# Tuning a minibinder against a DUF4157 protein

The target was a bacterial DUF4157 domain-containing protein.

Target sequence: MRRAARRDIATIINAIFDPNIDLSVLLPTLLPKAIAWAESLAVDIARHGAPLDAAEIAIAQRMGVRHAELIRVVDVDRMPAPTDAILREAASKLGMLGPGTAGLTLGYGVWVACGQRSMRLLSHEFRHVFQYEAAGGIAAFMPIYLDQVVRHGYWDAPLERDARAHETNA

Starting binder sequence: QPVTEADRRKAGVVVDYAEQVIDDMKARGLSAEDFKELSEEDRQKVRDQLQVVRDNPKLGRVIADHPEVAILLERAGQ

Computed backbone of the complex, before any changes:
Amino acid sequence: MRRAARRDIATIINAIFDPNIDLSVLLPTLLPKAIAWAESLAVDIARHGAPLDAAEIAIAQRMGVRHAELIRVVDVDRMPAPTDAILREAASKLGMLGPGTAGLTLGYGVWVACGQRSMRLLSHEFRHVFQYEAAGGIAAFMPIYLDQVVRHGYWDAPLERDARAHETNA
Amino acid sequence: QPVTEADRRKAGVVVDYAEQVIDDMKARGLSAEDFKELSEEDRQKVRDQLQVVRDNPKLGRVIADHPEVAILLERAGQ
Repeated sequence: MRRAARRDIATIINAIFDPNIDLSVLLPTLLPKAIAWAESLAVDIARHGAPLDAAEIAIAQRMGVRHAELIRVVDVDRMPAPTDAILREAASKLGMLGPGTAGLTLGYGVWVACGQRSMRLLSHEFRHVFQYEAAGGIAAFMPIYLDQVVRHGYWDAPLERDARAHETNA
Repeated sequence: QPVTEADRRKAGVVVDYAEQVIDDMKARGLSAEDFKELSEEDRQKVRDQLQVVRDNPKLGRVIADHPEVAILLERAGQ
């Protein structure tokens, strides 16, 4: 059914800039974009990122990661931004991927802001890797995660609370 | 009414989508003037972008700084 699968671009642009929008209404539009973006980045970092050292493997294993050998880390000056403009605007509205973002996890890929690499940050991000594993990958995780973020906000999303609850400082 | 920060960002989204279409056109050896050479799907995407500008003409000030986008939207309106 063509009607259910597509909205015209004008409707979508007007919706994302409506100050009263309930972003859950836009999830069917946002999810394919988010999954495509995340999968593209995960492929790239699998080729170009650094594997974990022994101490980092131990951290990931403590977070419950089954396949810590698949984790790749890249230090970046700025988190990668979505190329899709609607997805980028939605991330901004959700308070995600801003200039102060210290870490990002997509599947087994972990981006870390330069100078922010710490036990606390790595344990947080590796807990997200566990969450991706438990869900069965990016395409399975993203609907769950984005639904939580639009319903609860980024800070109070259950998956973010789980990651914070498992952080270690030493 | 004055151009708000939200209006400028909205115009920026229109520009970004139109530039994606123009980049695809250039990869095929076309230019922004060649609106009628686009697929029906891509023509409708450009018409949707034009509709956003028609509904808020203040966005035209931002679009004027992007000549290829302005050309593409002008052709879509003909």

Every structure and every effect of a sequence change described here came from computational prediction, and none was measured.

## 1. D16→S + R75→K

D16, in the binder's first helix, rested against target A85 and formed a salt bridge with target R88, while R75, in the fourth helix, had no steady contact with the target. With both changes, predicted affinity rose, and this variant became the template, the design on which further changes were made.

S16 only grazed A85, and K75 stayed out of the interface. The contacts did not explain the gain, and neither change was tested alone.

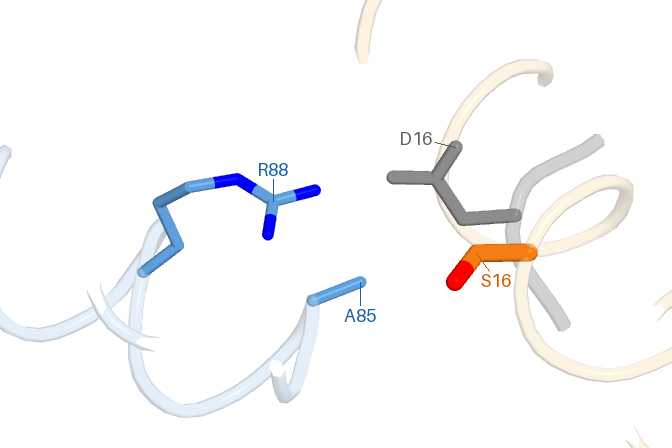
D16→S beside target A85 and R88, with the old side chain in gray, the new one in orange and target residues in blue. Here and below, any dashes link polar atoms that lie close in one sampled model; only those that persist from model to model count as bonds in the text.

## 2. S16→F

The new serine, in light contact with target A85, was replaced by phenylalanine. The variant was predicted to bind far worse, so S16 stayed. No reliable binding pose emerged; a bulky aromatic ring may have been hard to fit beside target A85 and R88.

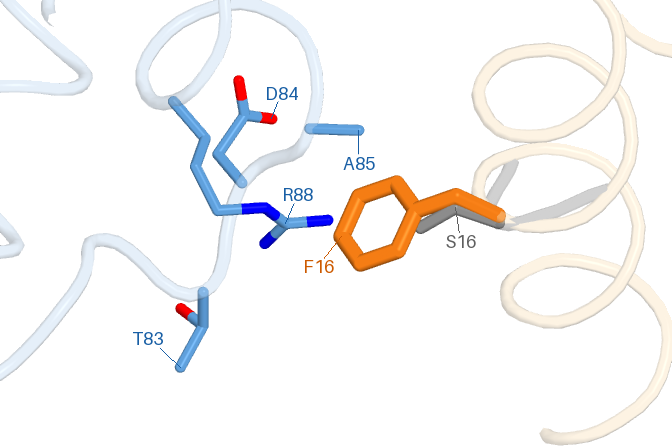
S16→F overlaid on the template's pose, near target T83, D84, A85 and R88.

## 3. Y17→R + D48→M

Binder Y17 hydrogen-bonded to target K33 and D84 and lay against I86. D48, in the binder's second helix, paired with target R2 but also sat near the negatively charged D8. Together the changes were computed to be highly unfavorable and were dropped.

The complex could not be modelled with confidence. Losing the tyrosine's ring and hydroxyl, losing the acid at position 48, or both could have been responsible.

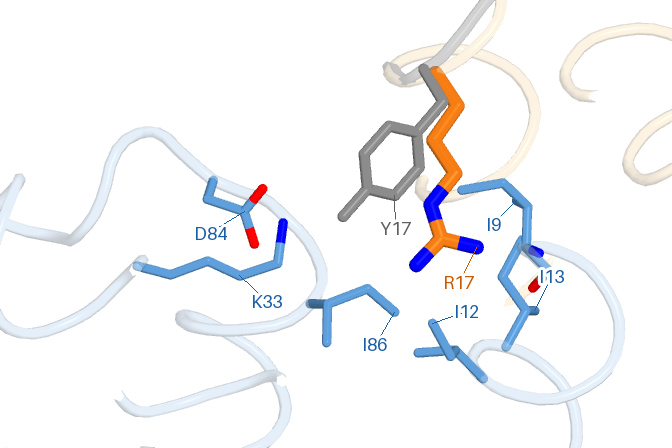
Y17→R overlaid on the template's pose, among target I9, I13, K33, D84 and I86.

## 4. Q49→K

Q49, in the binder's second helix, only brushed target I9. With lysine there, predicted affinity fell steeply, and the template kept its glutamine.

The binder's placement became uncertain, which so light a contact did little to explain. One possibility is that a full charge was poorly tolerated beside the hydrophobic I9.

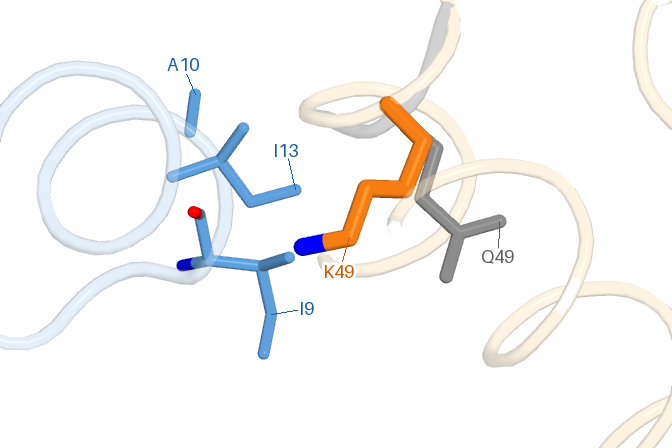
Q49→K overlaid on the template's pose, near target I9, A10 and I13.

## 5. R9→N

R9, in the binder's first helix, lay against target F17, formed a salt bridge with E89 and hydrogen-bonded to S92. The asparagine variant underperformed in silico and was set aside.

Its contacts could not be read reliably. Being short and neutral, asparagine probably could not replace either arginine's reach along F17 or its attraction to E89.

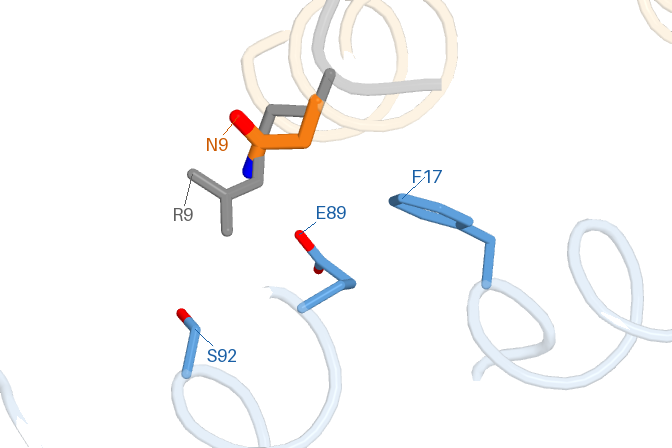
R9→N with target F17, E89 and S92.

## 6. V14→E + S16→N

Both binder residues made only glancing contacts, V14 with target I13 and S16 with target A85. Predicted affinity was much lower, and neither change was kept.

No dependable pose was found. A carboxylate near the hydrophobic I13 may have been costly, or asparagine may have weakened the first helix, but the two effects could not be separated.

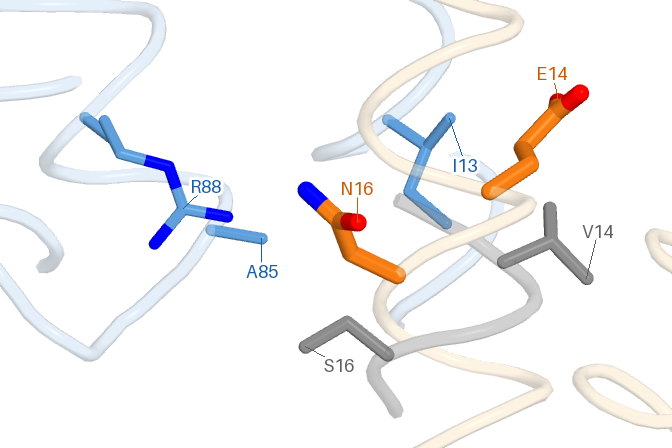
V14→E + S16→N overlaid on the template's pose, near target I13, A85 and R88.

## 7. V13→Q

Binder V13 nestled among target I13, F17, A85 and I86. Exchanging it for glutamine was computed to be strongly unfavorable, so valine remained.

The prediction did not settle on a clear complex. Those target side chains formed a nonpolar pocket, where a longer residue ending in an amide would likely be cramped and short of hydrogen-bond partners.

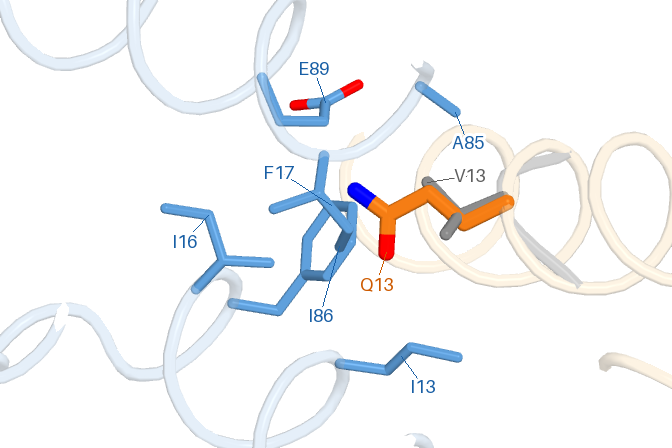
V13→Q overlaid on the template's pose, among target I13, F17, A85 and I86.

## 8. V13→S

The same valine, in the same nonpolar pocket, was changed to the smaller serine. Predicted affinity fell sharply, and the template again kept V13.

This pose was also uncertain. Crowding could hardly account for serine's result, so the simplest reading of both variants was that the pocket favored a hydrophobic side chain.

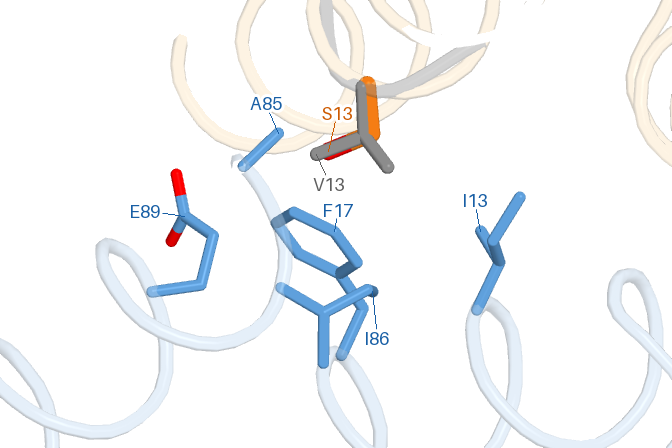
V13→S overlaid on the template's pose, among target I13, F17, A85, I86 and E89.

## 9. D48→E

Binder D48 formed a salt bridge with target R2 while lying close to the like charge of D8. Glutamate, with the same charge on a chain one carbon longer, was predicted to bind better, and the variant became the template.

E48 paired with target R6 instead, packed against D8 and hydrogen-bonded to the backbone of I9. The extra reach apparently brought enough new interactions to outweigh any repulsion from D8, which remained close.

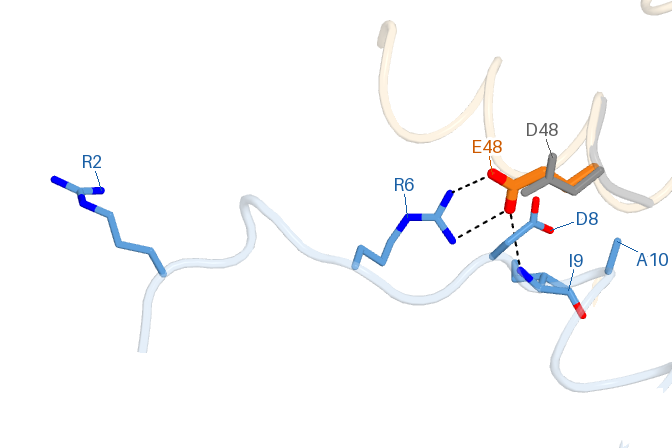
D48→E with target R2, R6, D8, I9 and A10.

## 10. R9→V + V52→T

Binder R9 engaged target F17, E89 and S92, while V52, in the second helix, sat against target A10 and I13. This variant underperformed the template by a wide margin in silico and was discarded.

There was no trustworthy pose to inspect. Valine could not keep the salt bridge to E89, and threonine brought a hydroxyl to a nonpolar contact, so either change might have contributed.

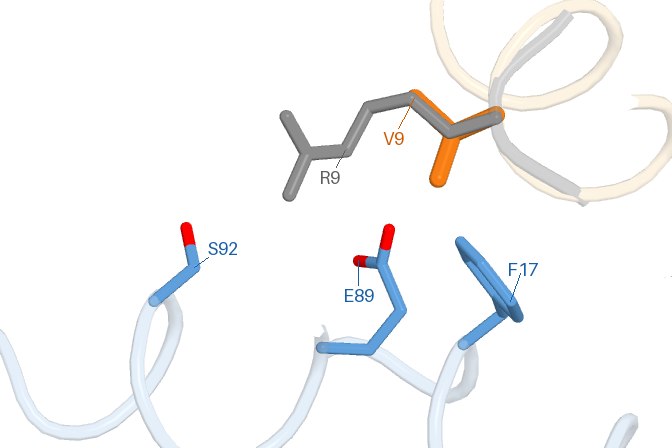
R9→V overlaid on the template's pose, near target F17, E89 and S92.

## 11. R9→K + E41→Y

Lysine preserved the positive charge with which binder R9 met target E89, while tyrosine replaced a second-helix residue that had no lasting target contact. Predicted affinity was far lower, leaving the template unchanged.

The binding geometry was unresolved. Lysine lacks arginine's flat guanidinium group, which may have mattered beside target F17 and S92, although an effect of E41→Y could not be excluded.

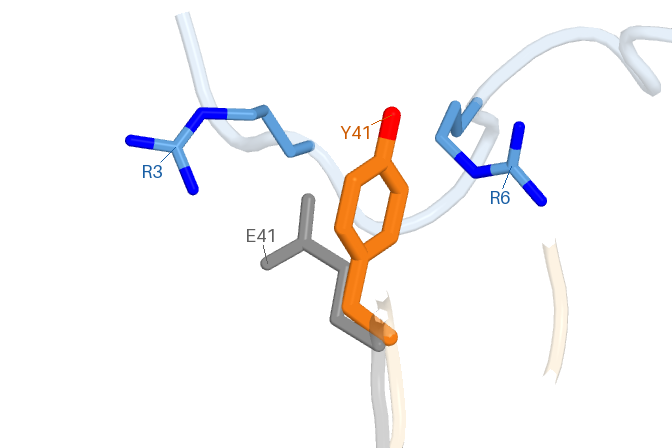
E41→Y overlaid on the template's pose, near target R3 and R6.

## 12. K45→F

K45, in the binder's second helix, made only faint contact with target R6 and I9. With phenylalanine in its place, predicted affinity rose substantially, and this variant took over as the template.

F45 packed against I9. Elsewhere, binder Y17 gained contact with target A85 and a hydrogen bond to the backbone of I86. The ring probably covered I9 better while removing a positive charge near R6, and the binder may have settled more snugly as a result.

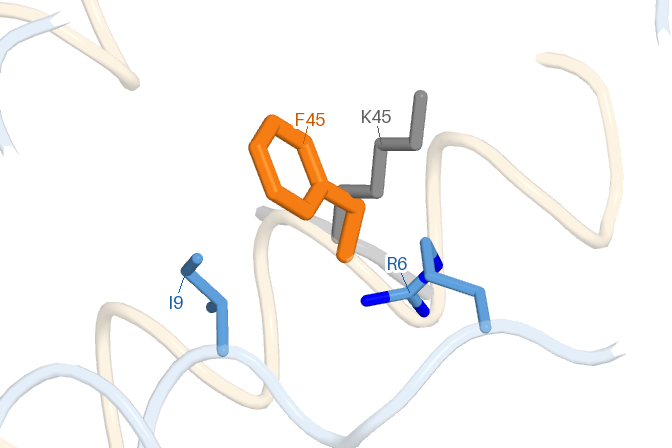
K45→F with target R6 and I9.

## 13. E48→R

Binder E48 held a salt bridge to target R6, touched D8 and accepted a hydrogen bond from the backbone of I9. Reversing its charge was computed to be very unfavorable, and E48 was retained.

No convincing pose was predicted. Although arginine might have paired with D8, it would likely repel R6 and could not accept the backbone hydrogen bond.

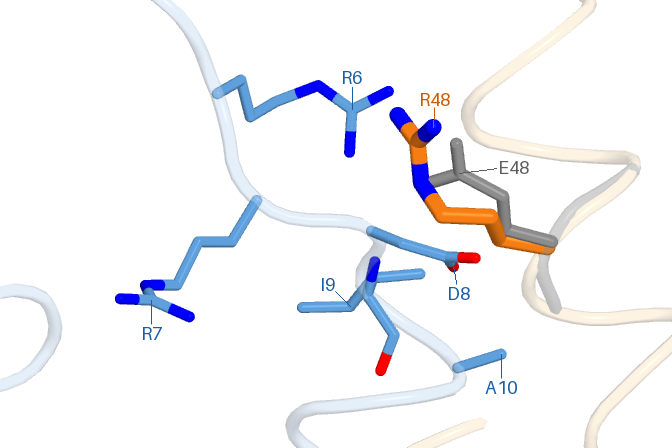
E48→R overlaid on the template's pose, near target R6, R7, D8, I9 and A10.

## 14. K10→E

K10, in the binder's first helix, stretched across target I13, N14 and F17 and hydrogen-bonded to N14. The glutamate variant was predicted to bind much worse, so lysine stayed.

The binder could not be placed with confidence. Lysine's long hydrocarbon stem and terminal amine plausibly suited this mixed surface better than a shorter, acidic side chain.

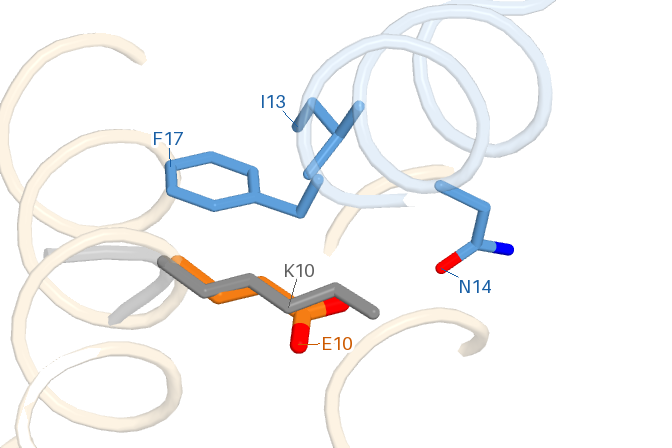
K10→E overlaid on the template's pose, near target I13, N14 and F17.

## 15. F45→D

Binder F45, resting on target I9 close to R6, was changed to aspartate. Predicted affinity fell a long way, and the template kept F45.

D45 formed a salt bridge with R6 and still touched I9, and binder R9 added packing against target E89. However, binder Y17 lost its contact with target A85 and its hydrogen bond to the I86 backbone. Phenylalanine had outperformed both lysine and aspartate in silico, suggesting that nonpolar bulk mattered more here than charge pairing.

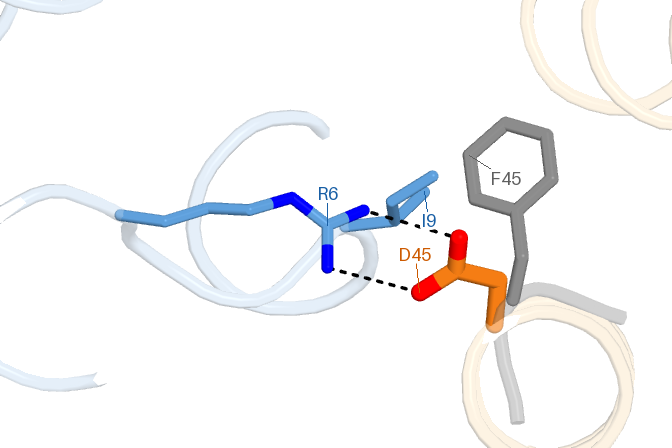
F45→D with target R6 and I9.

## The final design and what the predictions favor

The best design was variant 12, which carried D16→S + K45→F + D48→E + R75→K. It was predicted to bind far better than the starting binder, and its interface was modelled with confidence.

Final binder sequence: QPVTEADRRKAGVVVSYAEQVIDDMKARGLSAEDFKELSEEDRQFVREQLQVVRDNPKLGRVIADHPEVAILLEKAGQ

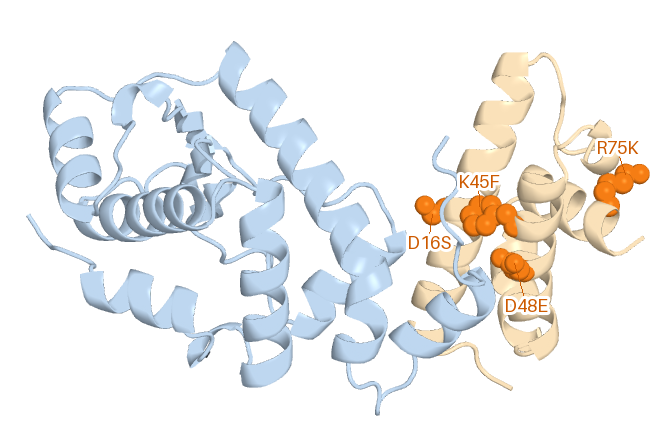
The whole final complex, with the target in pale blue, the binder in pale orange and the side chains changed from the start as orange spheres.

The predictions favor a binder that covers the target's hydrophobic patch (I9, A10, I13, F17, A85 and I86) with two helices and makes polar contacts around its rim. On the binder's first helix, that means a compact hydrophobic residue such as valine at 13, arginine at 9 to meet target F17 and E89, and lysine at 10 to reach target N14. Tyrosine at 17, never changed on its own, packs against target I9, A85 and I86 and hydrogen-bonds to D84 and the I86 backbone. A small residue suits position 16.

On the second helix, they favor a large nonpolar residue such as phenylalanine at 45 against target I9, glutamate at 48 to reach target R6 and the I9 backbone, and probably valine at 52 against target A10 and I13.

They disfavor polar residues at binder position 13, a bulky ring at 16, charge reversals at 10 or 48, lysine at 49 and the loss of R9. They also disfavor trading the ring at 45 for an acid, even one that forms a salt bridge.